# Editing an antibody against antibiotic biosynthesis monooxygenase

The target is antibiotic biosynthesis monooxygenase from Candidatus Aeolococcus gillhamiae.

Target sequence: MAVAFLFEAEGADGSQYDEVMRGIGRAELDSDTPEGIISHIAGPTATGWRVVDVWESEEQAGRFYGSESFQKAASILPAMQQHSWQLHRLETYKAVRATGA

Starting Fv, numbered sequentially along each chain: VH: QVQLVESGPEMRKPGESLKISCKTSGYSFTDHMIAWVRQLPGKGLQWMGIIDPDDGYTRYHPSVQGHVTMSTDSSLTTAYLQWSSLKASDTGIYYCARVVHDDEFNFYFDSWGQGTLVTVSS VL: DIQLTQSPDSLAVSLGERATINCKSSQSLSYSLAGKYYLAWYQHKSGQPPKLLFFWASTRYSGVSDRFSGSGSGTDFTLTIDNLQAEDVALYYCQHIQFLKYNFGQGTKLEIK

Folding the sequences together gives this model.
Amino acid sequence: MAVAFLFEAEGADGSQYDEVMRGIGRAELDSDTPEGIISHIAGPTATGWRVVDVWESEEQAGRFYGSESFQKAASILPAMQQHSWQLHRLETYKAVRATGA
Amino acid sequence: QVQLVESGPEMRKPGESLKISCKTSGYSFTDHMIAWVRQLPGKGLQWMGIIDPDDGYTRYHPSVQGHVTMSTDSSLTTAYLQWSSLKASDTGIYYCARVVHDDEFNFYFDSWGQGTLVTVSS
Amino acid sequence: DIQLTQSPDSLAVSLGERATINCKSSQSLSYSLAGKYYLAWYQHKSGQPPKLLFFWASTRYSGVSDRFSGSGSGTDFTLTIDNLQAEDVALYYCQHIQFLKYNFGQGTKLEIK
Repeated sequence: MAVAFLFEAEGADGSQYDEVMRGIGRAELDSDTPEGIISHIAGPTATGWRVVDVWESEEQAGRFYGSESFQKAASILPAMQQHSWQLHRLETYKAVRATGA
Repeated sequence: QVQLVESGPEMRKPGESLKISCKTSGYSFTDHMIAWVRQLPGKGLQWMGIIDPDDGYTRYHPSVQGHVTMSTDSSLTTAYLQWSSLKASDTGIYYCARVVHDDEFNFYFDSWGQGTLVTVSS
Repeated sequence: DIQLTQSPDSLAVSLGERATINCKSSQSLSYSLAGKYYLAWYQHKSGQPPKLLFFWASTRYSGVSDRFSGSGSGTDFTLTIDNLQAEDVALYYCQHIQFLKYNFGQGTKLEIK
């Protein structure tokens, strides 16, 4: 069953996010995607940074987030609040892959 | 079986250098990171940093960044903590610990050294 | 960063009675729908290294007595010691690790009344 993860980091910014993505080999769109990820969206909030990931399973998410490569890359970030929930419904109407500005 | 044995107590004056050690046994040294934790007089446990003997990765607490250096020697299965110039405020007990984790981001310290008492006074 | 505040700072409990130590975090430690919480407990006896008691808030580490239990959710966690014994006199710490940064609570001193 698909699961969503919300990550929020107060005080984080886009340059830190870009550095994390480089550290795990995902600086370019669709490069080196983790097994089981369905979607990844990221952007600024009024006070920090937000990421929403959707996974095929919680097990696949856990293997990625627990990995040493992710943990080391993410170590530059401030503390993150995280939440997860099981998806009741997932629909995609247009497939857009973009780096926002 | 898993053991971390730290070097003995040290007495130094401010400005002197010091390198203390944490000898490990009972597991594959490069499979686990080593954490350093200190306890200053009248204070609780404070994290100092973490080192991965496999690739040399380090992360320091901001309060000790630039003041201490962590290193390892895989041939001796030993982790080190060193100061180039000690301060009186460095007086305390210094622990090393083995870091373990599972697939879901949970890191914890399952084995600890006995601690090294470092005394820095004039 | 996440702050962990323990209460009380110290307590004295009679032999055979129950000791209760609380840990409160500045934000939720919830990770998953399975009710997992990124919190560990350690015991630190005078003259000995710290010893792991619990991880995932409530999962007992190998060799830890059944008299100890860990519980809690969200931001509020509890370590309970039943049938208190003299050897339980120690400092107790909660801990949270995120992105290889590991924060301890300030510690709780447990004494025999």

All structures and effects here are computed, not measured by experiment.

## VL Q27S

Q: Is VL Q27S expected to improve, impair, or maintain binding?

A: It likely maintains it. Glutamine hydrogen-bonds to the backbone of target M80 and rests against Q81. The shorter serine bonds to Q81 instead, apparently an even trade. The starting design remains the template, the best design so far.

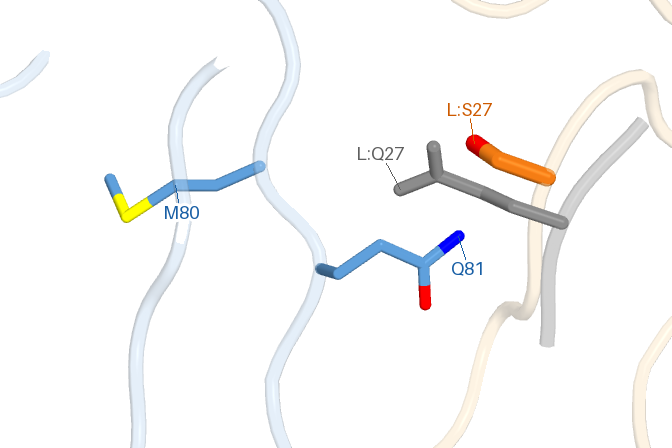
VL Q27S by target M80 and Q81, with the old side chain gray, the new orange and target residues blue. Throughout, dashed lines are the polar contacts of just the one model drawn; the text counts only contacts that most of the models share.

## VH F105E

Q: Compared with the template, does the VH F105E mutant bind better?

A: No, predicted binding is on a par. Phenylalanine lies against target Y65 and G66, whereas glutamate finds no lasting partner. New hydrogen bonds, from VH H101 to target G66 and VL A34 to target E58, may compensate.

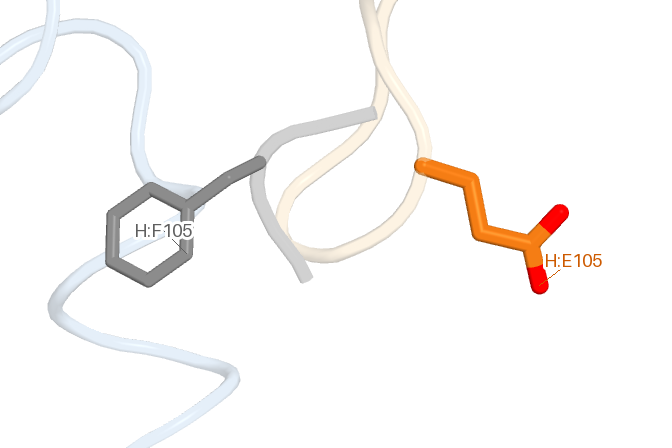
VH F105E, with the old binder laid onto the new pose.

## VH D55Y/VL K101Y

Q: Does VH D55Y/VL K101Y improve binding, or is it a liability?

A: It's a large predicted liability. In the template, VH D55 forms a salt bridge with target K72, and VL K101 bonds to the backbone of target L77. The mutant cannot be placed reliably, and neither tyrosine can be blamed individually.

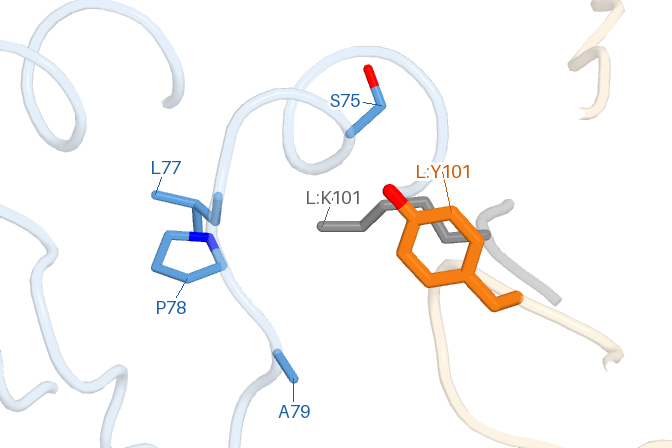
VL K101Y by target S75, L77, P78 and A79.

## VL Y31L

Q: Is VL Y31L expected to improve, impair, or maintain binding?

A: It likely maintains it. Tyrosine only grazes the target, while leucine's backbone hydrogen-bonds to target Q82. Nearby VL L33 loses its packing against target S84, W85 and Q86, perhaps offsetting the gain.

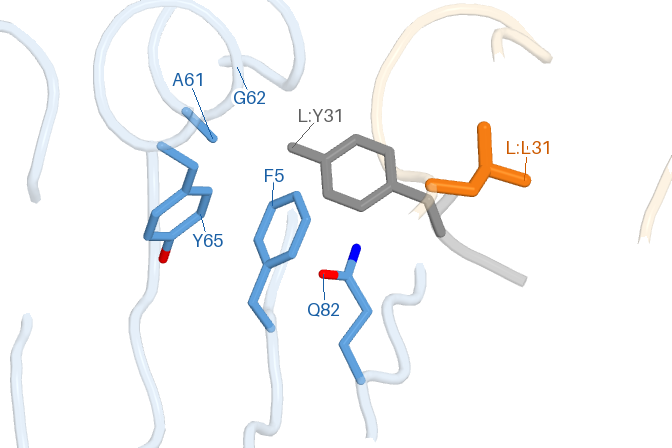
VL Y31L by target F5, A61, G62, Y65 and Q82.

## VL S30G

Q: Does the VL S30G mutant bind better than the template?

A: No, modelled binding is similar. Serine and glycine both just brush target Q82, so the hydroxyl seems dispensable.

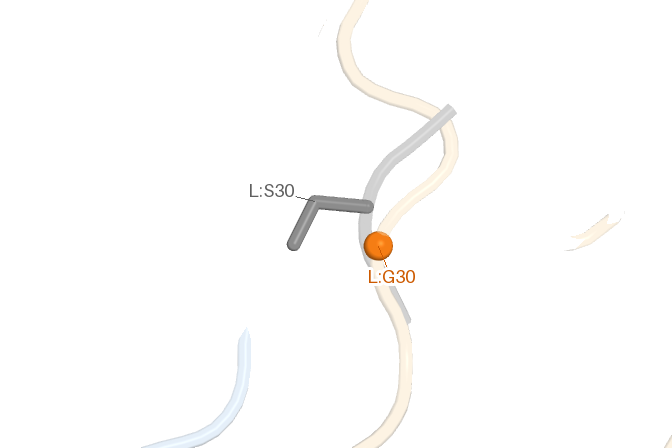
Close-up of VL S30G.

## VL F99G

Q: Is VL F99G an improvement or a liability?

A: It's a predicted liability. The ring nestles among target F70, A74, S75, L77 and M80, a mostly hydrophobic patch. Glycine offers only a backbone hydrogen bond to target Q71, probably too little to replace that buried nonpolar surface.

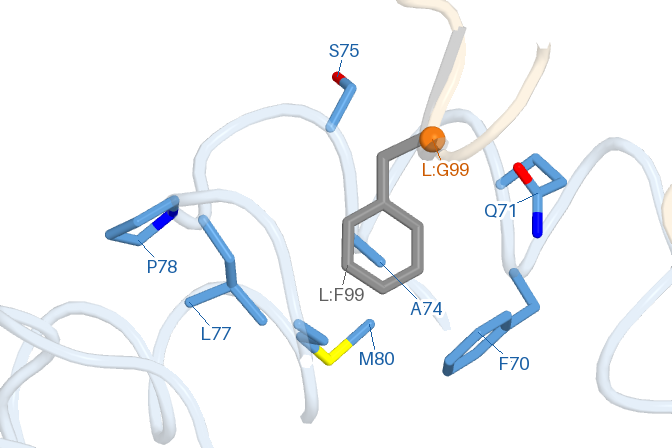
VL F99G by target F70, Q71, A74, S75, L77 and M80.

## VH E104R

Q: Is VH E104R predicted to improve, impair, or maintain binding?

A: It likely maintains it. Either residue merely skims target G62, which may be why reversing the charge matters so little.

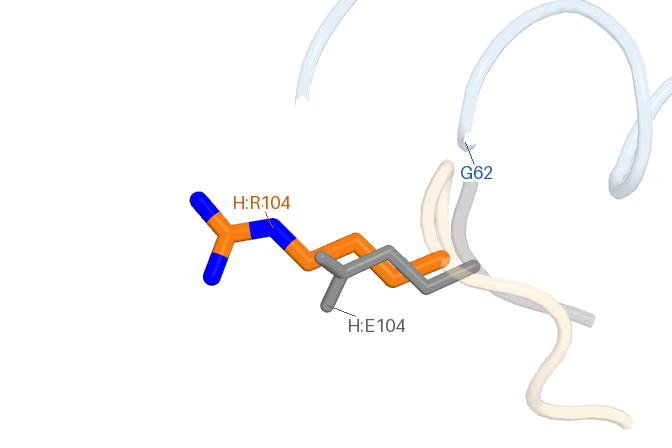
VH E104R by target G62.

## VL Q98W

Q: Compared with the template, does VL Q98W improve binding?

A: No, computed binding is on a par. Glutamine contacts target A79 and M80 and bonds to the M80 backbone, while tryptophan makes only glancing contact. Gains elsewhere, including VL F99 against target Q71, may balance the loss.

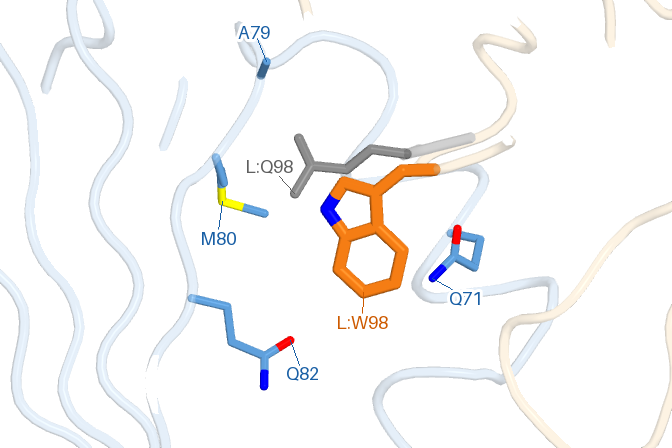
VL Q98W by target Q71, A79, M80 and Q82.

## VL L33F

Q: Does VL L33F improve binding, or is it a liability?

A: It improves predicted binding. Phenylalanine keeps leucine's contacts with target S84, W85 and Q86, reaches V3, and adds a backbone hydrogen bond to S84. The larger, flatter side chain plausibly covers these strands better. VL Q98 and K101 also gain hydrogen bonds to target Q82 and S75, respectively. This mutant becomes the template.

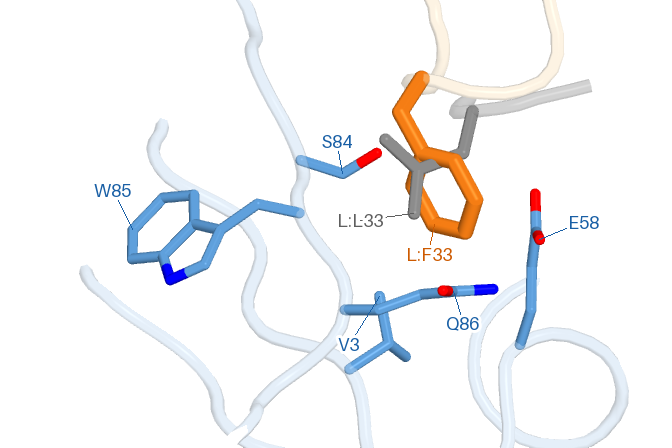
VL L33F by target V3, E58, S84, W85 and Q86.

## VH Y57V/VL A34G

Q: Is VH Y57V/VL A34G expected to improve, impair, or maintain binding?

A: It likely impairs it. Valine still touches target K72 but lacks tyrosine's ring and its hydrogen bond to target S75. Glycine gains a backbone bond to target E58, while VL S32 loses its bond there and VL F33 lets go of target S84. Either edit could be responsible.

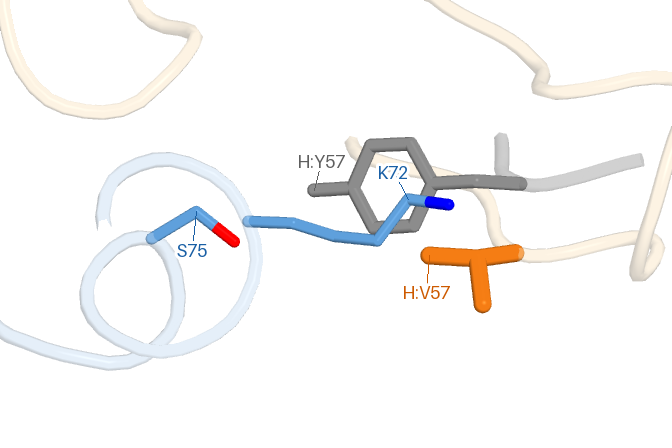
VH Y57V by target K72 and S75.

## VL F99M

Q: Does the VL F99M mutant bind better than the template?

A: No, predicted binding declines. Methionine meets target F70, Q71, A74 and M80 just as phenylalanine does, so these contacts don't explain the drop. Since glycine also falls short, the patch may prefer a rigid ring.

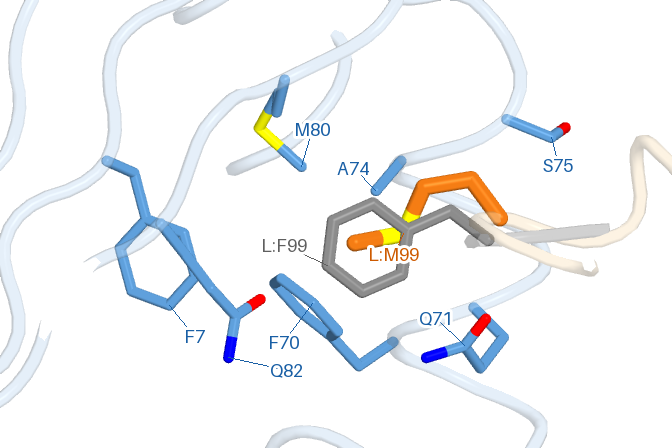
VL F99M by target F70, Q71, A74 and M80.

## VH Y57E

Q: Is VH Y57E an improvement or a liability?

A: It's a large predicted liability. Glutamate forms a salt bridge with target K72 but gives up tyrosine's packing there and its bond to target S75. An exposed ion pair may be worth less than a ring against lysine's hydrocarbon stem. VL S32 and F33 also lose hydrogen bonds.

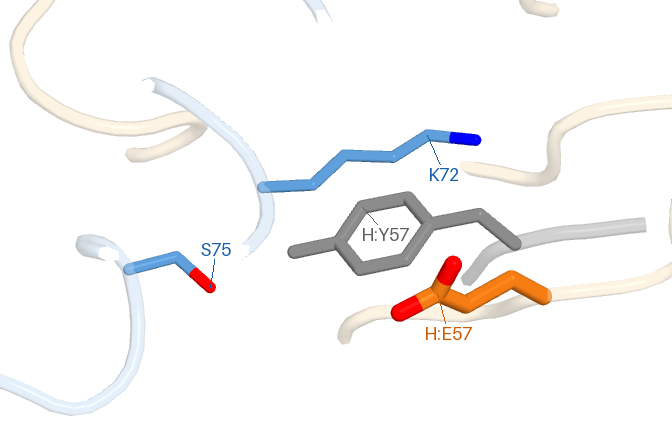
VH Y57E by target K72 and S75.

## VH F107L

Q: Is VH F107L predicted to improve, impair, or maintain binding?

A: It likely improves it. Phenylalanine leans on target Q71, while the smaller leucine has no persistent target contact, so the contacts leave the gain unexplained. The edit joins VL L33F in the template.

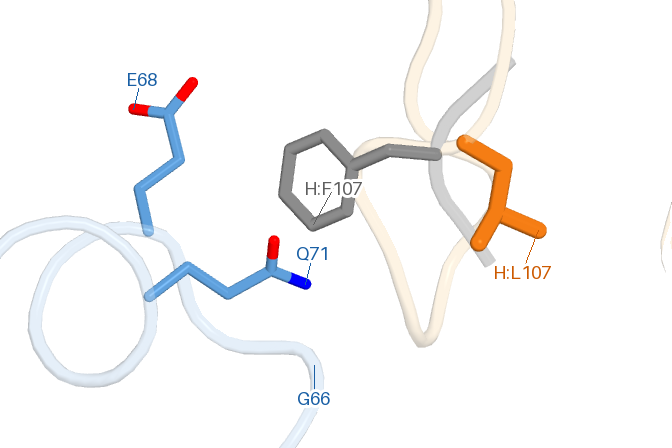
VH F107L by target G66, E68 and Q71.

## VH N106Q

Q: Compared with the template, does VH N106Q improve binding?

A: No, modelled binding is about level. Asparagine grazes target E68 and Q71. Glutamine, one methylene longer, settles against Q71 without evident benefit, and the edit is not kept.

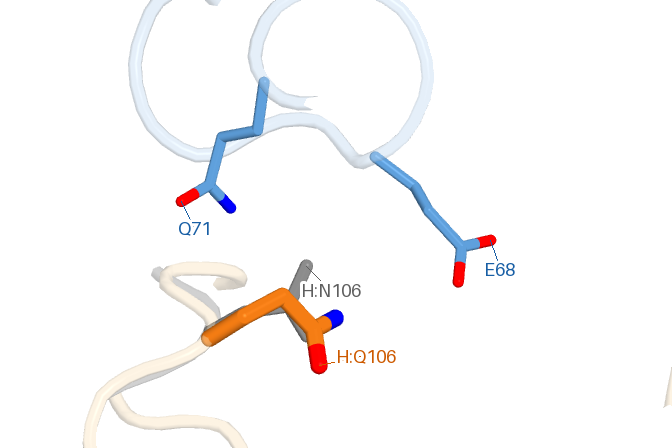
VH N106Q by target E68 and Q71.

## VH D55Y

Q: Does VH D55Y alone improve binding, or is it a liability?

A: It's a large predicted liability. The salt bridge to target K72 disappears, and tyrosine hardly engages the lysine. The binder shifts, losing contacts with target F5, E58 and Y65. Lost charge, added bulk or both may be the cause, and this edit could account for the earlier result with VL K101Y.

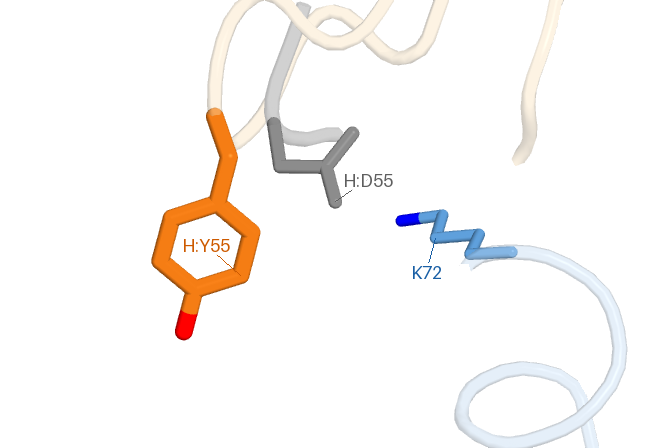
VH D55Y by target K72.

## VL Y31Q/F33D

Q: Is VL Y31Q/F33D expected to improve, impair, or maintain binding?

A: It likely impairs it greatly. Backbone bonds to target Q82 and S84 survive, but VL 31 loses the packing it now has against target F5, and VL 33 leaves target V3, E58, W85 and Q86. Polar side chains probably cover this surface poorly, and target E58 may repel aspartate. Each edit's share is unknown.

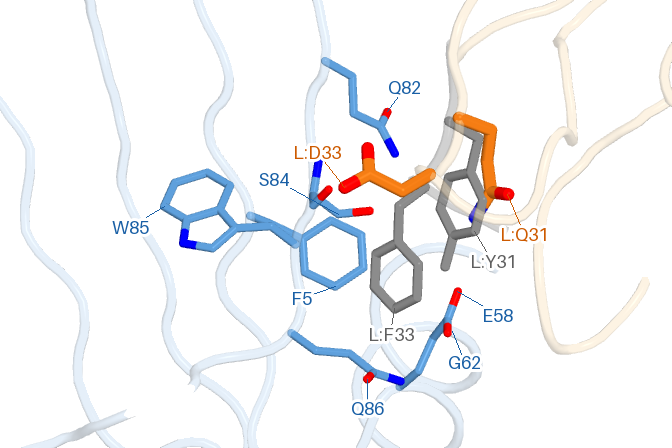
VL Y31Q/F33D by target F5, E58, Q82, S84, W85 and Q86.

## VH Y57F/VL A34S

Q: Does the VH Y57F/VL A34S mutant bind better than the template?

A: Yes, predicted binding improves. Phenylalanine loses the hydrogen bond to target S75 but, unlike valine or glutamate, keeps a ring against target K72. Serine hydrogen-bonds to target E58, which alanine scarcely reaches. Neither edit is tested alone, and both are kept.

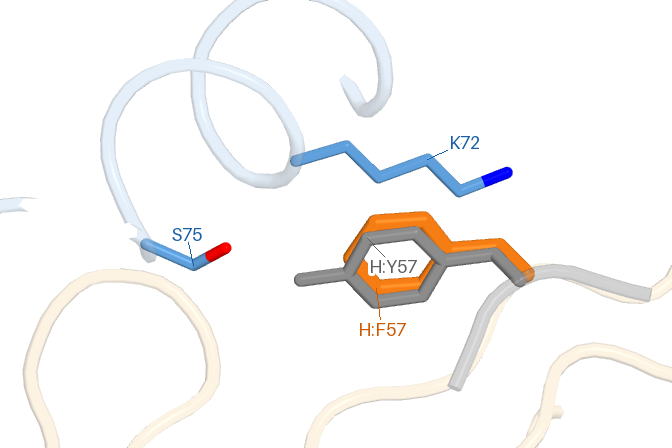
VH Y57F by target K72 and S75.

## What the target wants

The best design combines VH Y57F/F107L with VL L33F/A34S. Its interface is confidently modelled, and its predicted binding is far better than the starting design's.

Final sequence: VH: QVQLVESGPEMRKPGESLKISCKTSGYSFTDHMIAWVRQLPGKGLQWMGIIDPDDGFTRYHPSVQGHVTMSTDSSLTTAYLQWSSLKASDTGIYYCARVVHDDEFNLYFDSWGQGTLVTVSS VL: DIQLTQSPDSLAVSLGERATINCKSSQSLSYSFSGKYYLAWYQHKSGQPPKLLFFWASTRYSGVSDRFSGSGSGTDFTLTIDNLQAEDVALYYCQHIQFLKYNFGQGTKLEIK

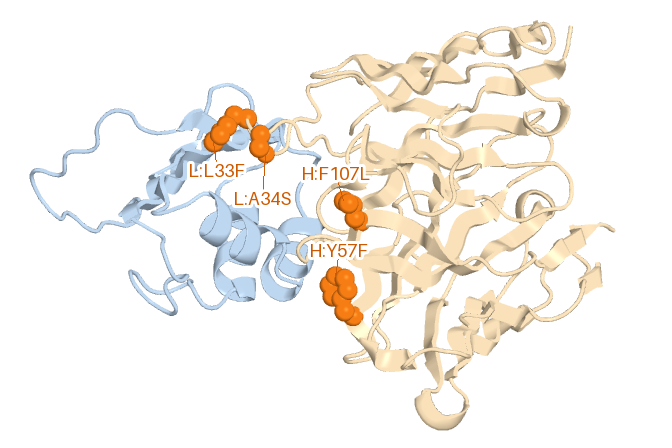
The final complex, target pale blue and binder pale orange, with side chains that differ from the start as orange spheres.

The predictions favor aromatic rings at three places: VL 33 over target V3 and S84 to Q86, VL 99 among target F70, A74 and M80, and VH 57 against target K72. They also favor aspartate at VH 55 to pair with that lysine, leucine over phenylalanine at VH 107, and possibly serine at VL 34 to bond with target E58.

VL 27, 30 and 98 and VH 104 to 106 tolerate the edits tried, and VL 31 accepts leucine. The predictions argue against tyrosine at VH 55, removing the ring at VH 57 or VL 99, and making VL 31 and 33 polar together.